# Tuning a minibinder against LpqT

The target is the mycobacterial lipoprotein LpqT.

Target sequence: MGVSGEQIPLDKLTDIAVTLPRPPGWTTYSNSNFSPGTEVIAKNDTYPTAMVIVFKLSGNFDVGEALQHASADAEVSKNFTKLNSSNADFGGFPSSMIEGSYDLNGKRLHSYNRVVIPVTAAPTFQRYLVQLTVTTLADQAAAASDDVESIIKGFTVALK

Starting binder sequence: MTREELKKYLEDVINSKKDYSDAIVSDAKDALKLLEEHPEISAELIGAYFESKSSVSNFDFIDN

Predicted starting complex, target first:
Amino acid sequence: MGVSGEQIPLDKLTDIAVTLPRPPGWTTYSNSNFSPGTEVIAKNDTYPTAMVIVFKLSGNFDVGEALQHASADAEVSKNFTKLNSSNADFGGFPSSMIEGSYDLNGKRLHSYNRVVIPVTAAPTFQRYLVQLTVTTLADQAAAASDDVESIIKGFTVALK
Amino acid sequence: MTREELKKYLEDVINSKKDYSDAIVSDAKDALKLLEEHPEISAELIGAYFESKSSVSNFDFIDN
């Protein structure tokens, strides 16, 4: 029996709170055609972008293996160069973060990827997977750094 | 990436089902629908959405 993930509209999450800050000049893409549990922001309909994706998890799984899979998946990108990583808890929850640069479709990209697996209190012990991805073109990273930093520092995952 | 390039990429994912999990194929179908129905959303943003979602939607990692 594996794990499954259900995507629930963010405004219907009653037991966890996820915050994605939006810097001035960024647009929220609240178009209903992105899947439930997804929030997308971008500047000028292109990079830099930030995305939150939330899955409500069910089934049996090893949290450590799930986090290792998420970080390993980032590292298989073409010509990946790791700039930073962490397996420290985030907001009191198991988490994995990897930041690096890689090649995609003739462009050099820089990404920050954090996966958090919160769990609610007894008796439900409901688990979620929450992913934040912040992506820039590598040559715009310096110019976008204040905005990117404000997103990363303001991103939170907490129990209600 | 142009819309035509993204469309071909997503179609290749869908048609190569034995190389991709059902979840990733489903993500590609969702992205293709966005591309076809929402000309106001750039191919770069739709492609970034697909890449981000597909990196975490495959839950086979605990069925080792």

Every structure and binding outcome here is a computed prediction, not a laboratory measurement.

## 1. A48->Y

A48, in the binder's third helix, only grazes the target's Y47 and M51. Following A48->Y, the binder is predicted to bind far more weakly. No reliable pose emerges, possibly because a tyrosine ring needs more room than this spot offers.

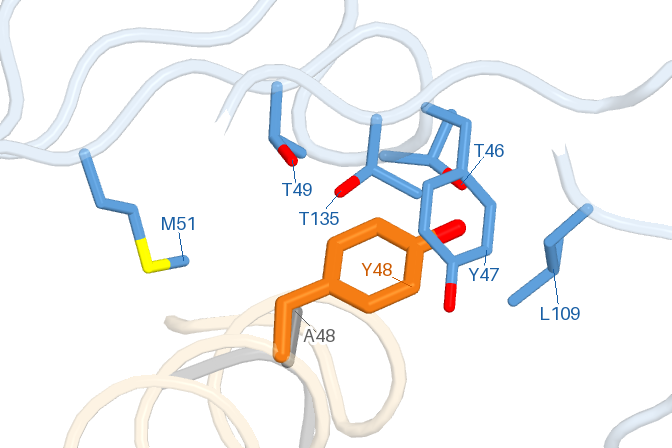
A48->Y laid onto the earlier pose near target Y47, T49 and M51, with the old side chain gray, the new one orange and target residues blue. Throughout, dashed lines are the polar contacts of just the one model drawn; the description keeps to bonds found in a majority of the models.

## 2. Y49->L

Next along the helix, Y49 rests against target F34, T38 and M51 and hydrogen-bonds to S35. Placed in the starting design, Y49->L shifts predicted binding unfavorably. Leucine touches target F34 and V40, and the pose moves. A branched side chain probably fills this patch less well than a flat ring.

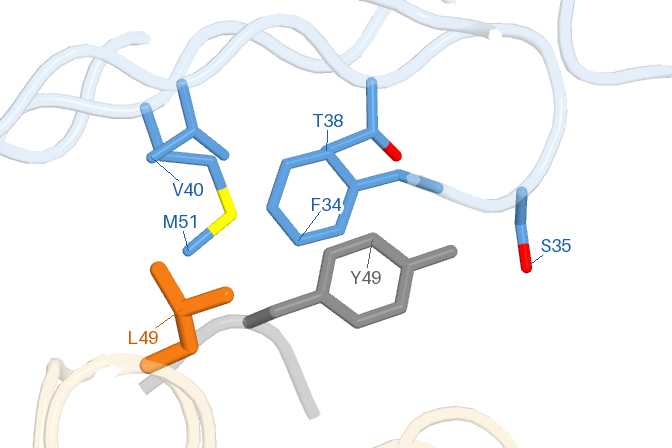
Y49->L beside target F34, S35, T38, V40 and M51.

## 3. I62->W

I62, in the binder's tail, touches target V3 and F61. With I62->W, the binder is expected to bind more avidly. Tryptophan keeps both partners and adds target L57, A66, I117 and L129, suggesting that its broad ring covers more of a hydrophobic patch. This becomes the best design so far.

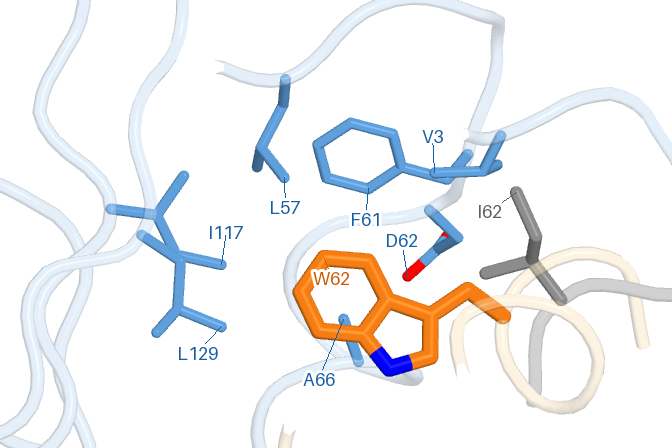
I62->W among target V3, L57, F61, A66, I117 and L129.

## 4. Y49->K

Binder Y49 still lies against target F34, T38 and M51. For Y49->K, the prediction is much weaker binding, with no dependable pose. A flexible, charged side chain is likely a poor match for this largely nonpolar surface.

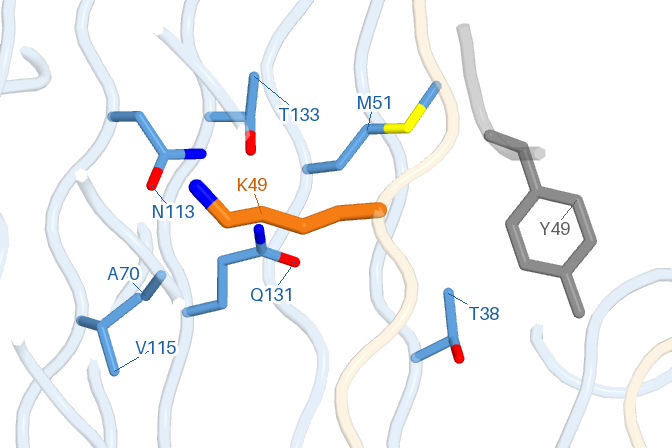
Y49->K laid onto the earlier pose near target T38, M51, Q131 and T133.

## 5. E40->I

E40 sits in the loop before the binder's third helix, scarcely reaching target D45. Swapping in isoleucine leaves a far weaker predicted binder. The complex has no trustworthy pose, and the glutamate's marginal contact does not explain why.

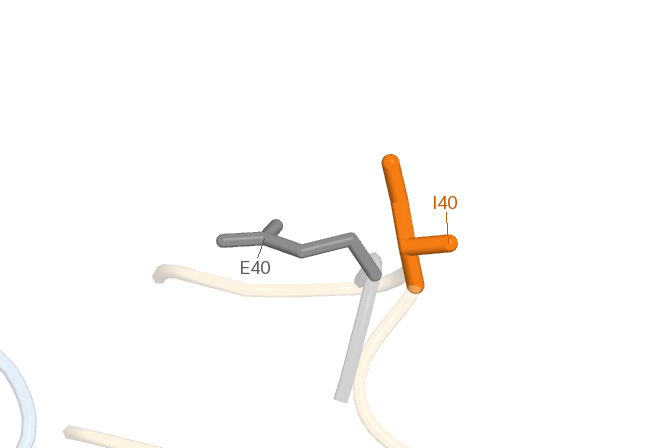
E40->I laid onto the earlier pose, with no target residue close enough to draw.

## 6. S52->V

S52, in the binder's third helix, hydrogen-bonds to target T133 and, through its backbone, to Q131. Following S52->V, predicted binding is stronger. Valine nestles against target M51 and T133, and the pose shifts, bringing binder A48 onto target Y47 and binder F59 onto target A70 and D73. Nonpolar packing seems worth more here than the serine's hydrogen bonds. The best design so far is now I62->W/S52->V.

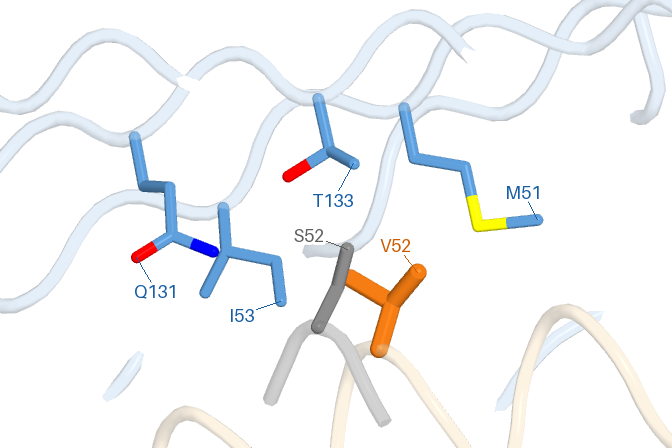
S52->V near target M51, I53, Q131 and T133.

## 7. Y49->G

In the shifted pose, binder Y49 covers target F34, T38 and M51 but no longer bonds to S35. Y49->G, placed in the best design so far, sharply lowers predicted binding. Glycine hardly reaches target F34 and M51, so it probably leaves a gap, and it may also loosen the helix.

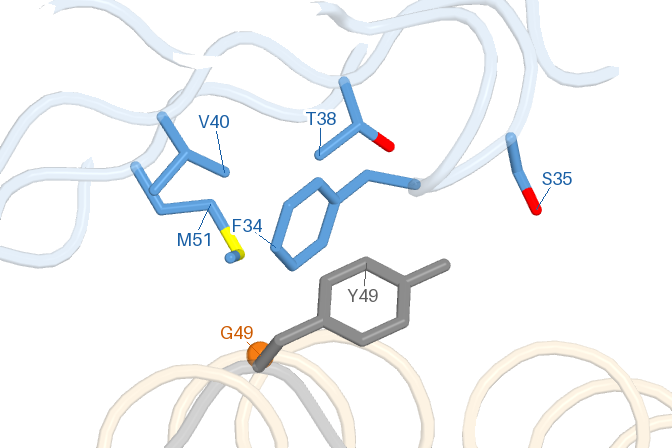
Y49->G beside target F34, T38 and M51.

## 8. Y49->T

This mutant puts threonine in place of the binder ring that spans target F34, T38 and M51. With Y49->T, the binder is expected to bind far less avidly. Threonine touches target F34 and M51 but misses T38, and binder K53 loses its hydrogen bond to target Q7. A short side chain apparently cannot stand in for the ring, even with a hydroxyl.

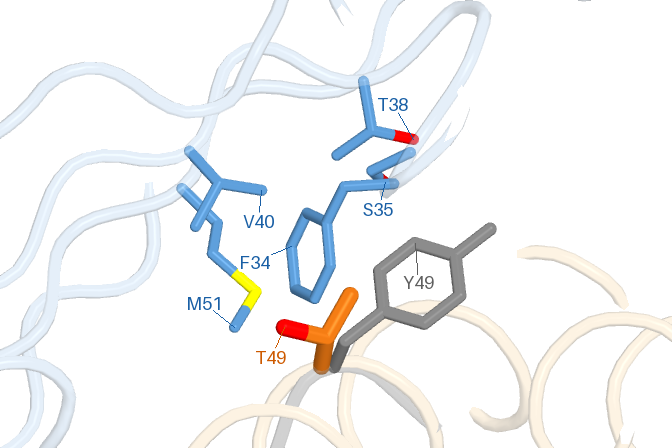
Y49->T beside target F34, T38 and M51.

## 9. L34->I

L34, in the binder's second helix, leans on the target's F34. The computed verdict on L34->I is weaker binding. Isoleucine keeps that contact, but binder H38 leaves target N33, and binder F59 leaves target A70 and D73. Branching closer to the backbone may disturb how the helix sits, though the local contacts do not settle this.

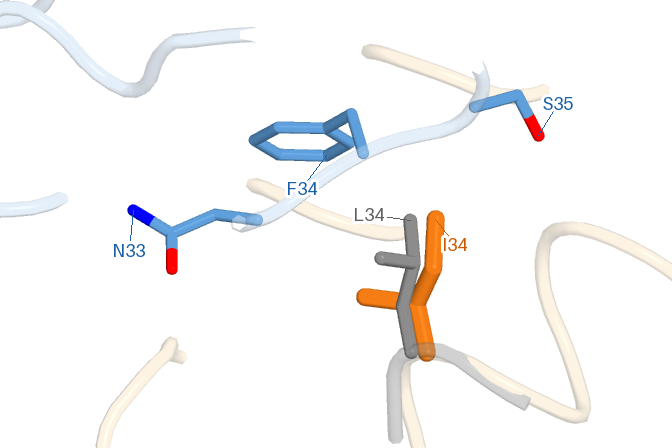
L34->I beside target N33, F34 and S35.

## 10. D63->E

D63, near the binder's end, touches target G2 and forms a backbone-to-backbone hydrogen bond with target V3. Swapping in glutamate leaves a binder of about equal predicted strength. Both contacts survive, joined by a hydrogen bond to target S4, which may be too exposed to water to add much. The design keeps D63.

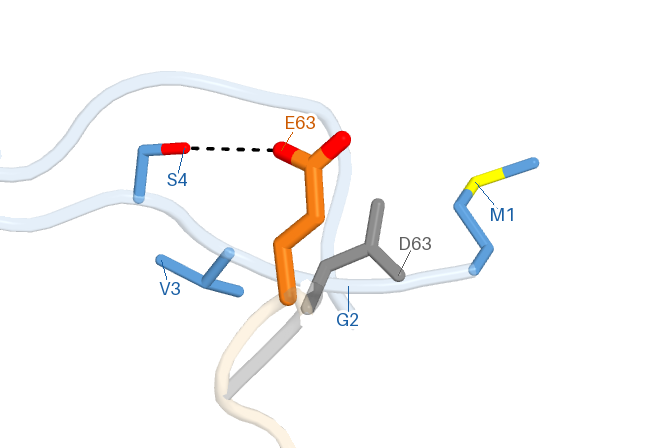
D63->E alongside target M1, G2, V3 and S4.

## 11. Y49->F

This mutation removes only the hydroxyl from binder Y49, whose partners are target F34, T38 and M51. Following Y49->F, the binder is predicted to bind about as strongly as before. Phenylalanine keeps all three contacts. Given the losses with leucine, lysine, glycine and threonine, the aromatic ring appears to be what matters. Tyrosine stays.

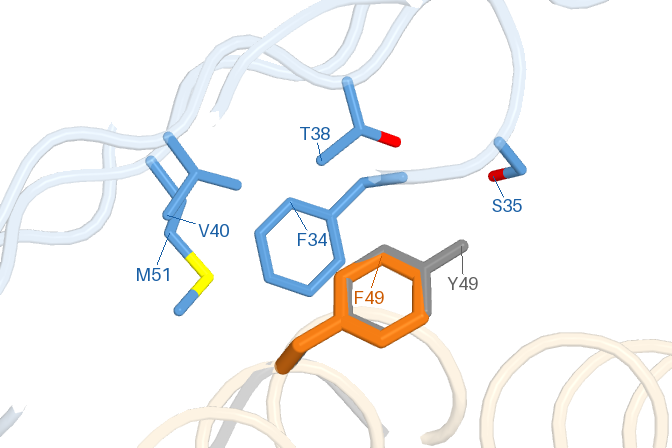
Y49->F beside target F34, T38 and M51.

## 12. A48->L

Binder A48 now sits against target Y47. Added to the best design so far, A48->L moves predicted binding unfavorably. Leucine reaches target Y47, T49, M51 and T135, but binder S42 and E44 give up hydrogen bonds to target D45 and T46 as nearby contacts rearrange. As with tyrosine, extra bulk probably keeps the helix from seating well.

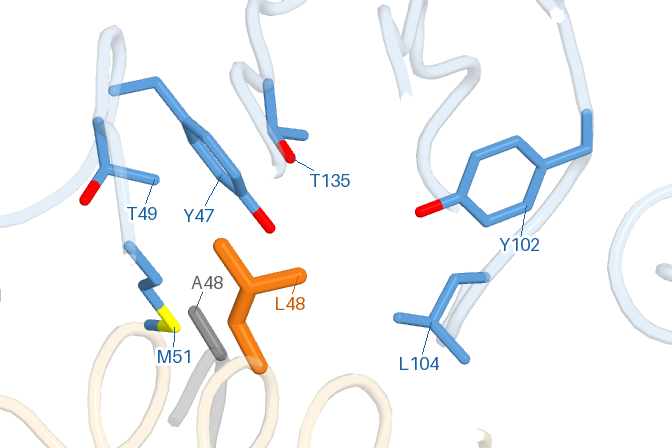
A48->L among target Y47, T49, M51 and T135.

## 13. H38->A

H38, in the loop after the binder's second helix, touches target N33. With H38->A, the binder is expected to bind much as before. Alanine only brushes target N33, while binder L34 picks up that contact, so the histidine seems dispensable. The mutation is not carried forward.

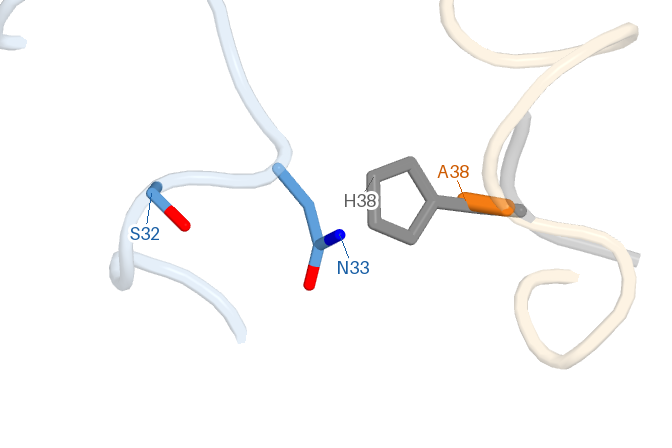
H38->A near target S32 and N33.

## 14. N58->Y

N58, at the end of the binder's third helix, makes only faint contact with target D73. For N58->Y, the prediction is weakened binding. Tyrosine merely skims target H69 and D73, and binder D63 loses touch with target G2. The ring finds little to pack against and may unsettle the tail.

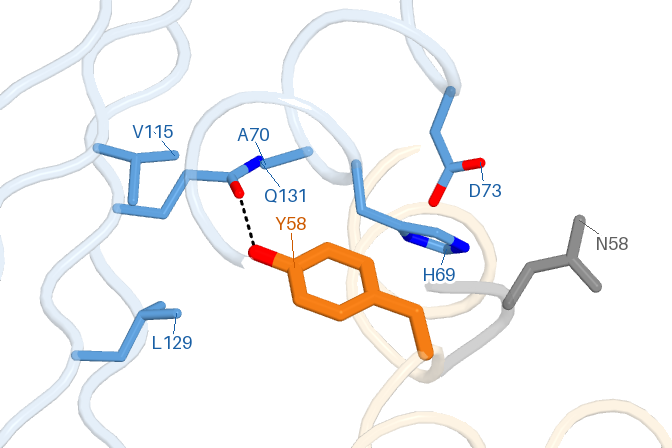
N58->Y near target H69, A70 and D73.

## 15. W62->I

Binder W62 currently contacts target V3, S4, F55 and L57. Swapping isoleucine back in leaves a weaker predicted binder. It touches only target F55, and its binder neighbors D60, F61 and D63 each lose a contact. This supports the idea that the large ring anchors the tail, and W62 stays.

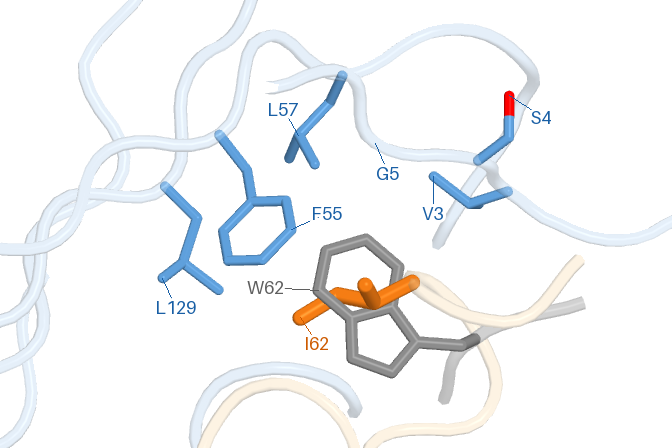
W62->I near target V3, S4, F55 and L57.

## 16. K53->E

K53, in the binder's third helix, hydrogen-bonds to target Q7. Following K53->E, predicted binding is about unchanged. Glutamate bonds to target T38 instead, suggesting that either charge can find a polar partner here. The design keeps K53.

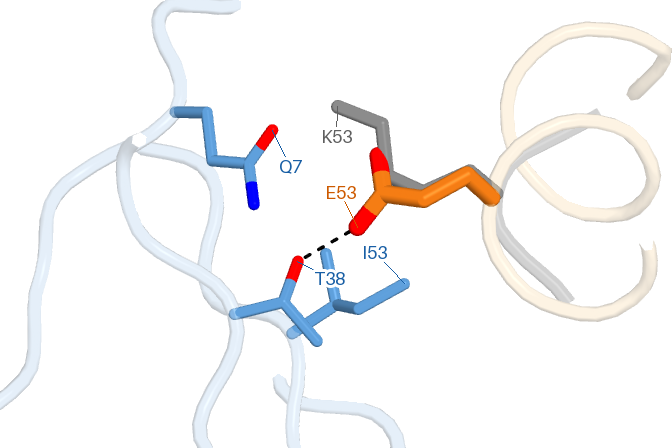
K53->E near target Q7, T38 and I53.

## What LpqT wants from a binder

The best design overall is I62->W/S52->V, predicted to bind far more strongly than the start, with a confidently modelled interface.

Final binder sequence: MTREELKKYLEDVINSKKDYSDAIVSDAKDALKLLEEHPEISAELIGAYFEVKSSVSNFDFWDN

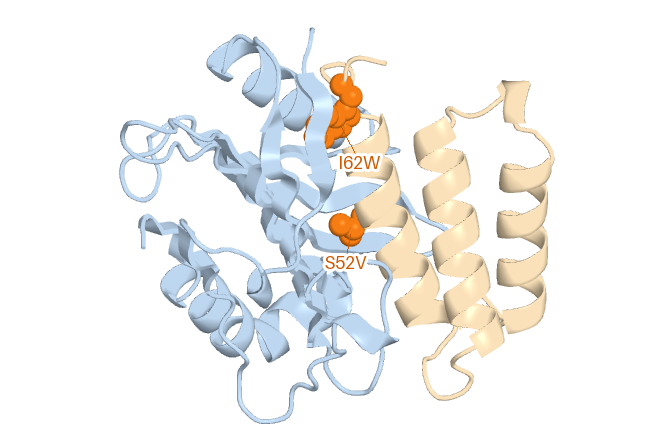
The final complex, with the target pale blue, the binder pale orange and the mutated side chains as orange spheres.

The predictions favor an interface carried by the binder's third helix and tail. Binder position 49 needs an aromatic ring, tyrosine or phenylalanine, over target F34, T38 and M51. Position 52 does better with a compact nonpolar valine against target M51 and T133, and position 62 with a broad tryptophan near target V3, F55 and L57. Binder E44's salt bridge to target K107 and the hydrophobic contacts of binder L45, F59 and F61 also feature, though no mutant tests them.

The predictions favor keeping binder A48 small and retaining L34, E40 and N58, while positions 38, 53 and 63 tolerate the substitutions tried. They argue against losing the ring at 49 or 62, and against adding bulk at 48 or 58 simply because the original side chain makes little contact.